Engineer: The target is a C2 domain-containing protein from Neoptera.

Target sequence: MTVTTAPPPVESSPPTTLRNRILSDTSSAGEAGLGRIQLTLRYSVQRQRLIIVVHKIANLPLRDPANIPDPYVKLYLLPERSKDSKRKTETVKDNCNPVYDHTIEYIMSQGELNSKQLEVSVVTRKGLFSSGSPVIGQALVNLADYDLNKAVTSWYDLLPEVSRD

Starting binder: MSAEERLKKYDKIYEVMRKAVEGMSGEEKKRAEKGAYEYDDILVDLAMLWKAGKENSEEYKKTEEEAEKMFEKVVKEHPKLRKAVEEYLSQ

In silico complex, binder last:
């Protein structure tokens, strides 16, 4: 499934076309109400690297109106999800629309793009020992879905975290 | 001591570090804050494993060891954080 986002959510324009079909969650911003994250993806054949720019997140929910999240973004490559593939951004304090512009690289062959997903998680420590998860939302990006010989910039809806075995 | 009790102690140590960082300024504050965030990210991983029922797993054990090593590094590199944590622990 490939979702291409139209304009940034800050324009207040609701989703136009394929908006909500995936989510059926109808409440607020983004289809799950968990916000959207903007990434640029590119593969460099010369350098044998997948290059990701984590630009920004829009419209993170306020789980507790008195506590604005301090979000950071954490990435893994799937299916292995090894610790060696963990990457993260800095933390932005008290912000539901953080801007990172953080570049991440993974060494890999071009053929590996066909078998790997990028797991992108937005994390805050609020509620660490309560019933809530520190993961605000998550996007799974199938790298095979894109022609990464050129830069692809898109918004991805953040969805509820999928339980890991 | 249970995994939950240890996690709560680690969280209290992080809160102490964060409070000490608030009393700093300039480049000292930026470096100390970065160290505290590095420690906290490992605590978040550890807590997620605990919530998944994996507190007895090899992954949890290795992650807890990583947290302990990061704690030692942070307090070694940042005297004001070390002081604040030592005062807390002496209570």
């Amino acid at each position: 499934m490939t979702v291409t986002t139209a304009p940034p959510p800050v324009e207040s324009s609701p989703p136009t076309t394929l908006r909500n079909r995936i989510l059926s969650d109808t409440s607020s911003a983004g289809e799950a109400g968990l916000g959207r994250i903007q990434l640029t993806l590119r593969y460099s054949v010369q350098r044998q690297r997948l290059i990701i720019v984590v630009h920004k997140i829009a419209n993170l929910p306020l789980r507790d109106p008195a506590n604005i999240p301090d979000p950071y973004v954490k990435l893994y490559l799937l299916p292995e999800r090894s610790k060696d593939s963990k990457r993260k951004t800095e933390t932005v304090k008290d912000n539901c629309n953080p801007v990172y512009d953080h570049t991440i690289e993974y060494i890999m062959s071009q053929g590996e793009l066909n078998s790997k997903q990028l797991e992108v998680s937005v994390v805050t420590r609020k509620g660490l020992f309560s019933s809530g998860s520190p993961v605000i939302g998550q996007a799974l990006v199938n790298l095979a879905d894109y022609d990464l010989n050129k830069a692809v910039t898109s918004w991805y809806d953040l969805l509820p975290e999928v339980s890991r075995d | 001591m249970s995994a939950e009790e240890r996690l709560k102690k680690y969280d209290k140590i992080y809160e102490v570090m964060r409070k000490a960082v608030e009393g700093m300024s300039g480049e000292e504050k930026k470096r100390a804050e970065k160290g505290a965030y590095e420690y906290d990210d490992i605590l978040v991983d550890l807590a997620m494993l605990w919530k998944a029922g994996k507190e007895n797993s090899e992954e949890y054990k290795k992650t807890e060891e990583e947290a302990e090593k990061m704690f030692e590094k942070v307090v070694k590199e940042h005297p004001k954080l070390r002081k604040a944590v030592e005062e807390y622990l002496s209570q």

Analyst: All structures and binding effects here come from computation rather than measurement.

Engineer: What does D11Q/E33Y do to the starting binder?

Analyst: Predicted affinity falls sharply. In helix 1, binder Asp11 forms a salt bridge with target Arg125 and lies against target Phe129, while Glu33 in helix 2 has no steady partner. Losing Asp11's charge may matter, but the swaps come together and the design has no reliable pose. The start remains the reference.

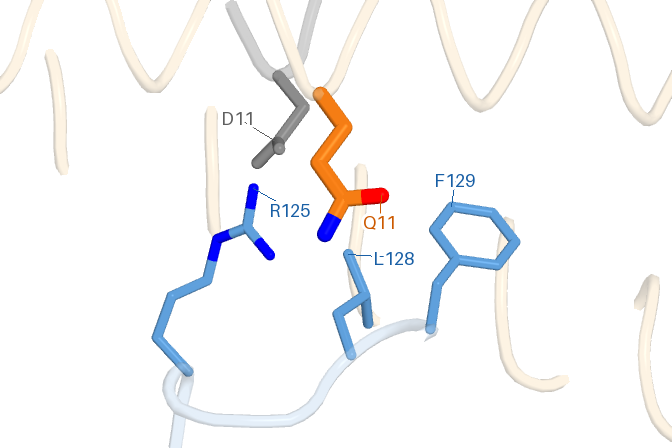
D11Q near target Arg125, Leu128 and Phe129, with the old side chain gray, the new one orange and target residues blue. Each close-up shows one of several predicted models, with close polar atoms joined by dashes; the text follows the consensus of the predictions, so the two can differ.

Engineer: And E66W?

Analyst: Predicted binding is weaker. Glu66, in binder helix 3, pairs with target Lys83. Tryptophan's placement is uncertain, but it cannot supply that salt bridge, which plausibly explains the loss.

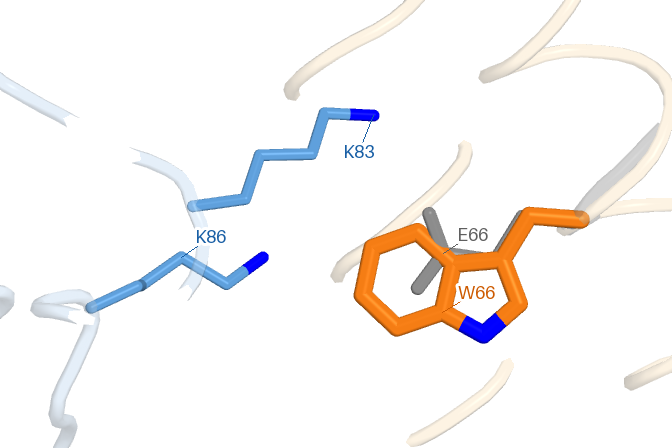
E66W laid onto the earlier pose, beside target Lys83 and Lys86.

Engineer: How about L7Y/K51I?

Analyst: Predicted affinity is essentially unchanged, so the reference stays. Tyr7 keeps leucine's contact with target Phe129, reaches Leu128 and hydrogen bonds to Arg125. Lys51 donates hydrogen bonds to the target backbone at Leu128, Ser130 and Gly132, whereas Ile51 only grazes that loop. A gain at one position may offset a loss at the other.

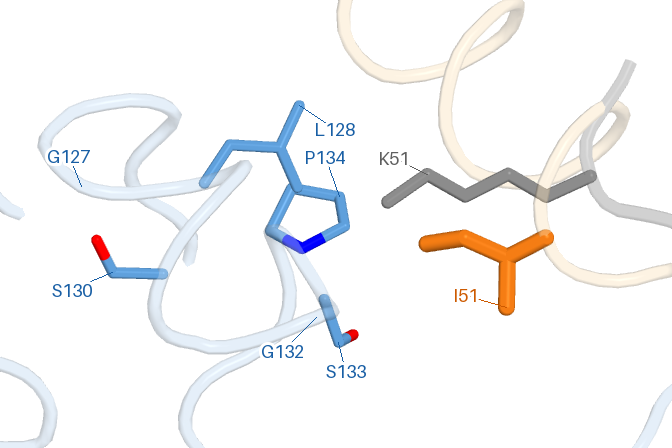
K51I beside target Leu128, Ser130 and Gly132.

Engineer: What happens with V44F/V74I?

Analyst: The design ranks worse. Binder Val44 rests against target Pro134, and binder Val74 makes no lasting target contact. Phenylalanine may be too bulky here, though without a dependable pose or separate swaps that is a guess.

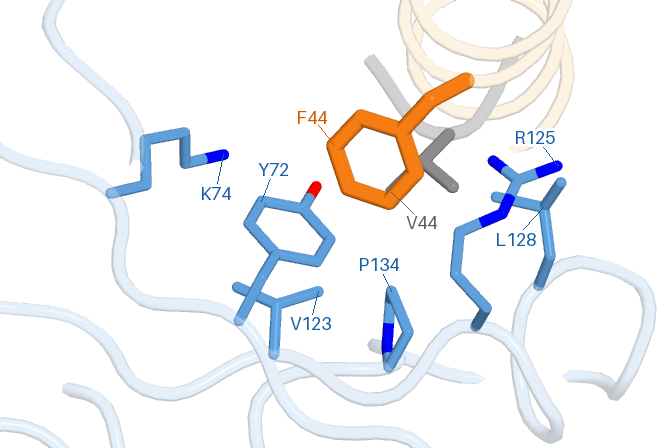
V44F among target Val123, Leu128 and Pro134.

Engineer: And D11P/D41N?

Analyst: The predicted effect is strongly negative. Asp41, in binder helix 2, forms salt bridges with target Lys74 and Lys86 and hydrogen bonds to Tyr72. Asparagine lacks its charge, while Pro11 cannot pair with target Arg125 and may distort helix 1. Either could hurt, and the new contacts are unresolved.

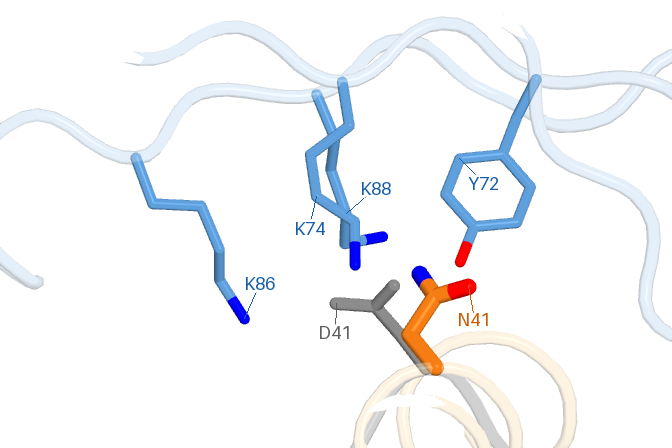
D41N laid onto the earlier pose, near target Tyr72, Lys74 and Lys86.

Engineer: What about K8V/K51M?

Analyst: Predicted binding is much weaker. Binder Lys8 leans on target Phe129, and valine is shorter and less suited to a helix. Methionine cannot reproduce Lys51's hydrogen bonds to the target loop. No trustworthy pose emerges to show which matters more.

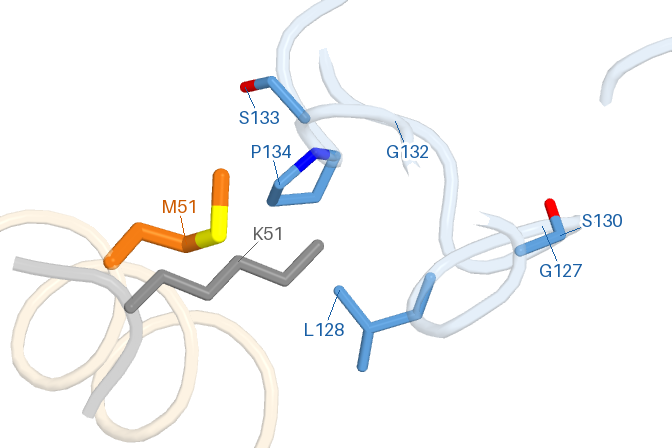
K51M near target Leu128, Ser130 and Gly132.

Engineer: How does D40E/D41V fare?

Analyst: Predicted affinity decreases. Binder Asp40 pairs with target Arg125, and glutamate keeps that charge on a longer arm. Val41 offers no charge to the target lysines, making it my likelier suspect, but the binding geometry is uncertain.

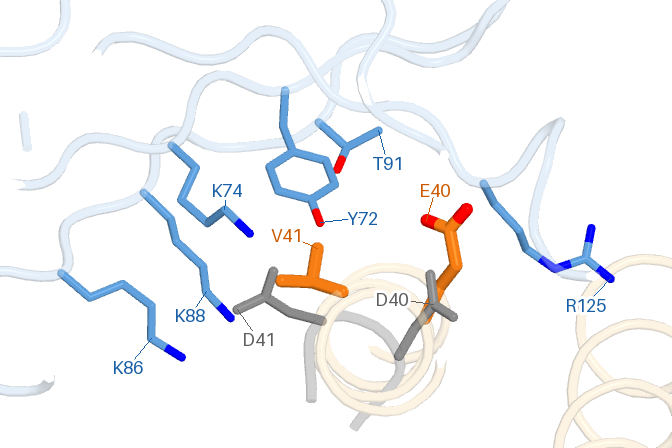
D40E/D41V with target Lys74, Lys86 and Arg125.

Engineer: And D41W/M48L?

Analyst: This one ranks worse. Besides removing Asp41's charge, it replaces binder Met48, which nestles against target Pro134 and Val135, with a shorter, branched side chain. The design cannot be placed reliably, and leucine's own effect is unclear.

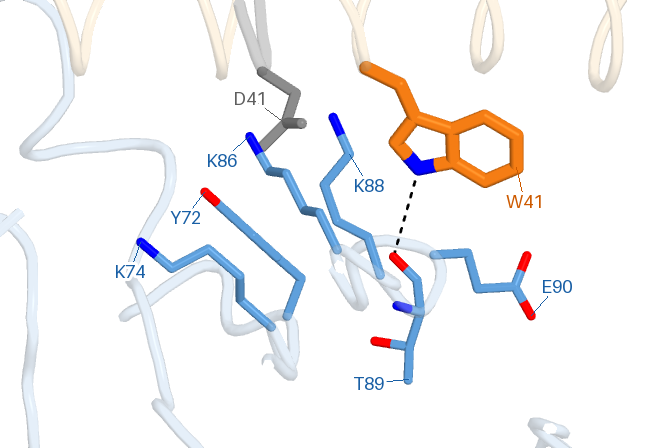
D41W near target Tyr72, Lys74, Lys86 and Lys88.

Engineer: What does L7N/K51L give?

Analyst: Predicted affinity falls steeply. Asn7 puts a polar group where leucine meets target Phe129, and Leu51 lacks lysine's hydrogen-bonding tip. The pose is unsettled, but since L7Y/K51I is tolerated, the cost of losing Lys51 may depend on how well helix 1 holds the same target loop.

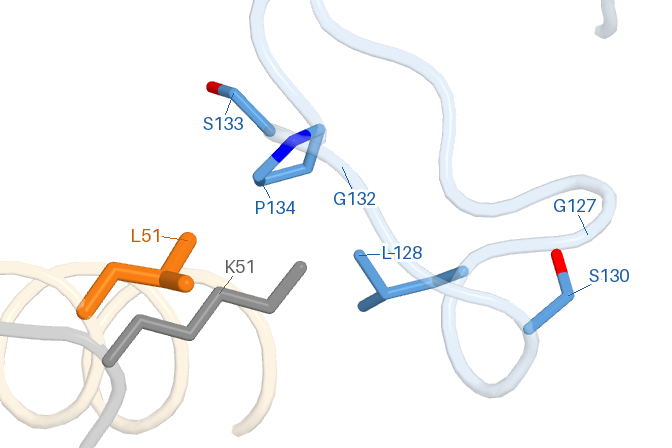
K51L beside target Leu128, Ser130 and Gly132.

Engineer: And D41L alone?

Analyst: Predicted binding is far weaker. This isolates position 41. Although leucine's contacts are uncertain, a hydrocarbon side chain cannot replace aspartate's bonds to target Tyr72, Lys74 and Lys86, which probably accounts for the loss.

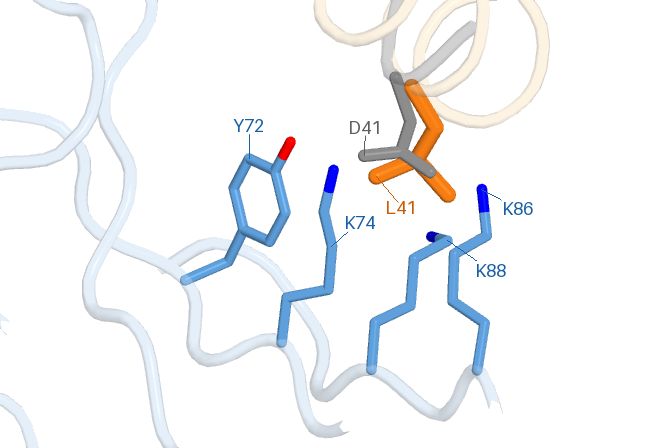
D41L laid onto the earlier pose, among target Tyr72, Lys74 and Lys86.

Engineer: What about D41W alone?

Analyst: The predicted effect is negative, though less severe than with leucine. The target lysines again lose an acidic partner. With no dependable pose for either design, contacts do not explain the difference in size.

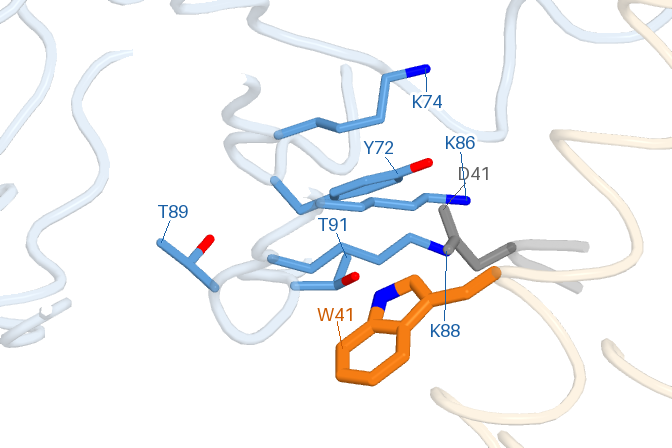
D41W with target Tyr72, Lys74, Lys86 and Thr91.

Engineer: How does K8Y/E15K do?

Analyst: Predicted affinity rises sharply, and this becomes the reference. Tyr8 touches target Phe129 as lysine did, and its ring may suit that aromatic neighbor better. Glu15 had no steady partner, while Lys15 sits near the like-charged target Arg125, which looks unhelpful. Still, neither swap appears alone, so neither can take the credit.

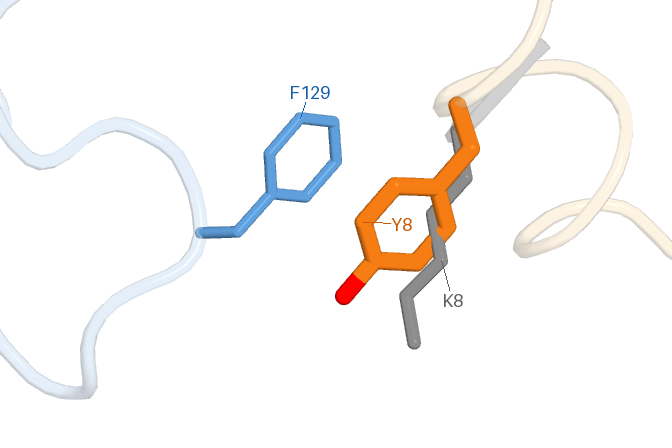
K8Y beside target Phe129.

Engineer: From that reference, what about K51A/K54G?

Analyst: It ranks far worse. Lys51's hydrogen bonds to the target loop disappear, as does Lys54's bond to the backbone of target Arg164. The binder shifts, separating its Tyr8 from target Phe129. New contacts, including a backbone hydrogen bond between Ala51 and target Arg164, apparently fail to compensate.

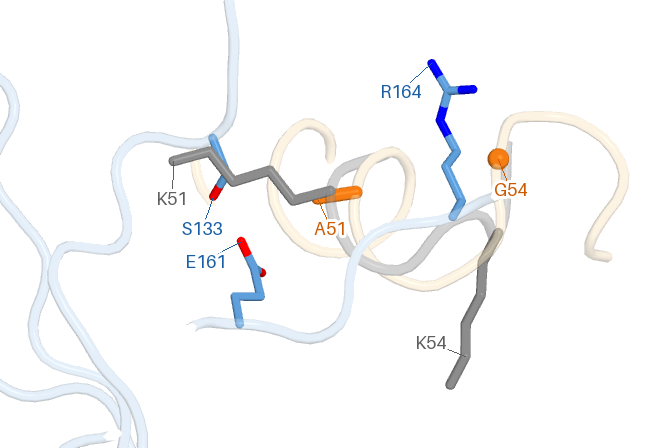
K51A/K54G with the old binder laid onto the new pose, near target Ser133, Glu161 and Arg164.

Engineer: And E33D?

Analyst: Predicted binding is stronger, so Asp33 joins the reference. Glu33 only brushes target Lys93, and the shorter aspartate has no consistent partner in this design. The contacts leave the gain unexplained.

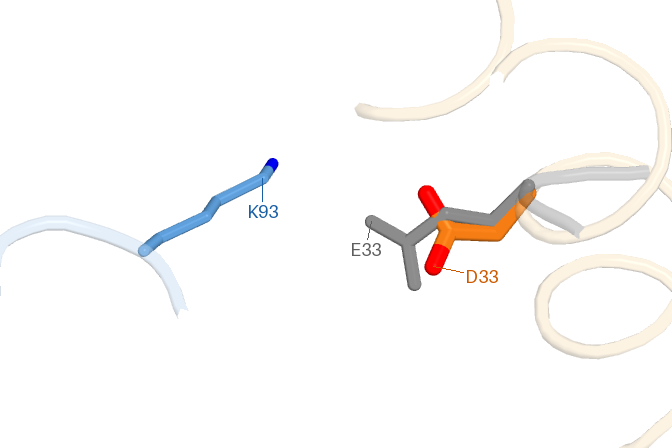
E33D near target Lys93.

Engineer: What does Y37D do?

Analyst: Predicted affinity decreases. Tyr37, in binder helix 2, lies against target Thr91, while aspartate makes only glancing contact with target Lys88 and Glu90. The ring's packing seems more useful here than another negative charge.

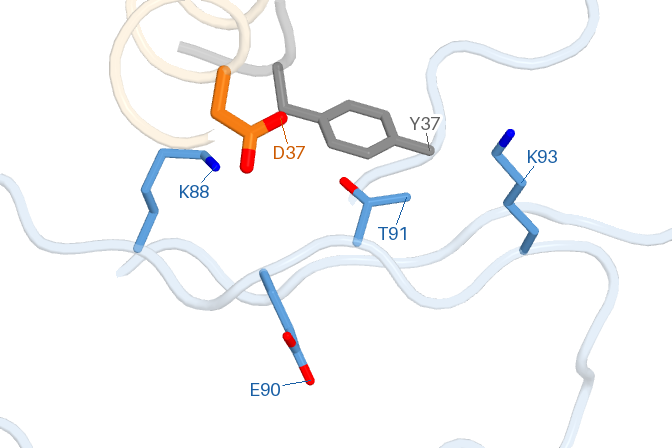
Y37D among target Lys88, Glu90 and Thr91.

Engineer: How about D41E/A47I?

Analyst: The predicted effect is heavily negative. Glu41 hydrogen bonds to target Thr91 but loses aspartate's salt bridges to Lys74 and Lys86 and its hydrogen bond to Tyr72. Ile47 keeps alanine's contact with target Leu128 and adds Phe129. This suggests that length matters alongside charge at position 41, though Ile47 could contribute.

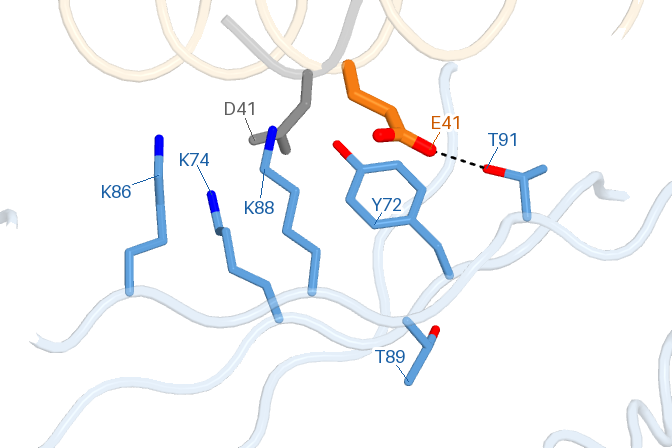
D41E near target Tyr72, Lys74, Lys86 and Thr91.

Engineer: And M24Q/D40F?

Analyst: Predicted affinity increases greatly, and both swaps enter the reference. Phe40 trades aspartate's salt bridge with target Arg125 for packing against Tyr72, Thr124, Arg125, Gly127 and Leu128. The pose moves, and binder Asp11 leaves target Arg125 to hydrogen bond with the Leu128 backbone. Position 24, in a binder loop, has no steady target contact before or after. The ring is therefore the likelier cause, though it is not isolated.

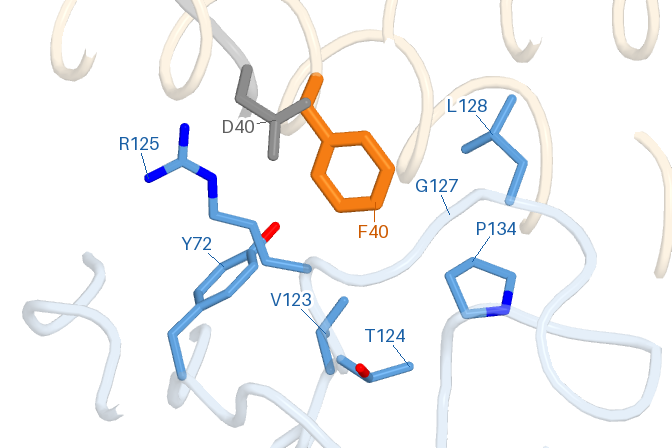
D40F among target Tyr72, Thr124, Arg125, Gly127 and Leu128.

Engineer: What happens with F40L/D41S?

Analyst: Predicted binding is much weaker, and the reference holds. Leu40 only skims target Arg125 and Leu128. Ser41 hydrogen bonds to target Lys88 but lacks the salt bridges to Lys74 and Lys86. The binder also shifts, losing the pairing of its Arg18 with target Asp70. Both swaps may share the blame.

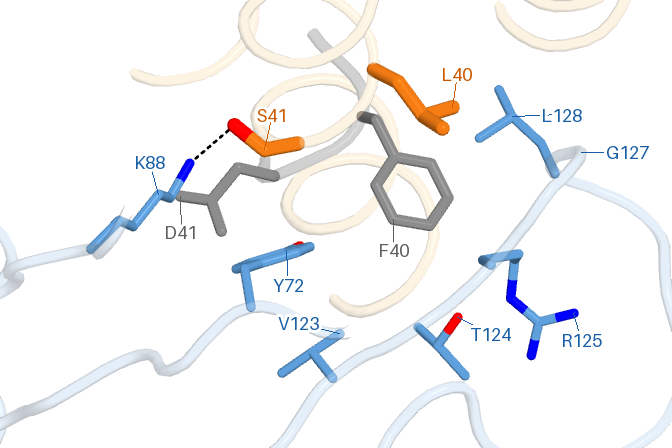
F40L/D41S near target Tyr72, Lys88, Arg125 and Leu128.

Engineer: Which design ranks best overall?

Analyst: The one carrying K8Y/E15K/M24Q/E33D/D40F. Its predicted binding is far stronger than the start's, and its interface is modelled with confidence.

Its sequence: MSAEERLYKYDKIYKVMRKAVEGQSGEEKKRADKGAYEYFDILVDLAMLWKAGKENSEEYKKTEEEAEKMFEKVVKEHPKLRKAVEEYLSQ

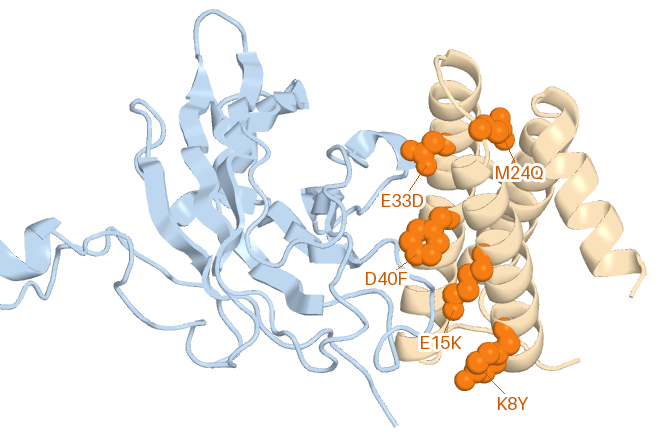
The final complex, with the target pale blue, the binder pale orange and side chains that differ from the start as orange spheres.

Engineer: So what does this target want from a binder?

Analyst: The predictions favor well-placed acids facing its basic residues. Binder Asp41, at target Tyr72, Lys74 and Lys86, has the firmest support, since every design replacing it ranks worse, even the one with glutamate. In the final model, binder Asp45 shares those lysines, Glu66 pairs with target Lys83, and Asp33 now reaches target Arg125.

They also favor aromatic and hydrophobic packing alongside those charges. Binder Phe40 sits between target Tyr72 and the Arg125 loop, with binder Tyr37 nearby. Binder Leu7 and Tyr8 meet target Phe129, while binder Val44 and Met48 cover target Val123, Pro134 and Val135.

The predictions argue against hydrophobic side chains at binder position 41, aspartate at 37 and tryptophan at 66. More tentatively, because the evidence comes from paired swaps, they favor keeping Asp11, Lys51 and Lys54, a compact side chain at 44 and an aromatic ring at 40.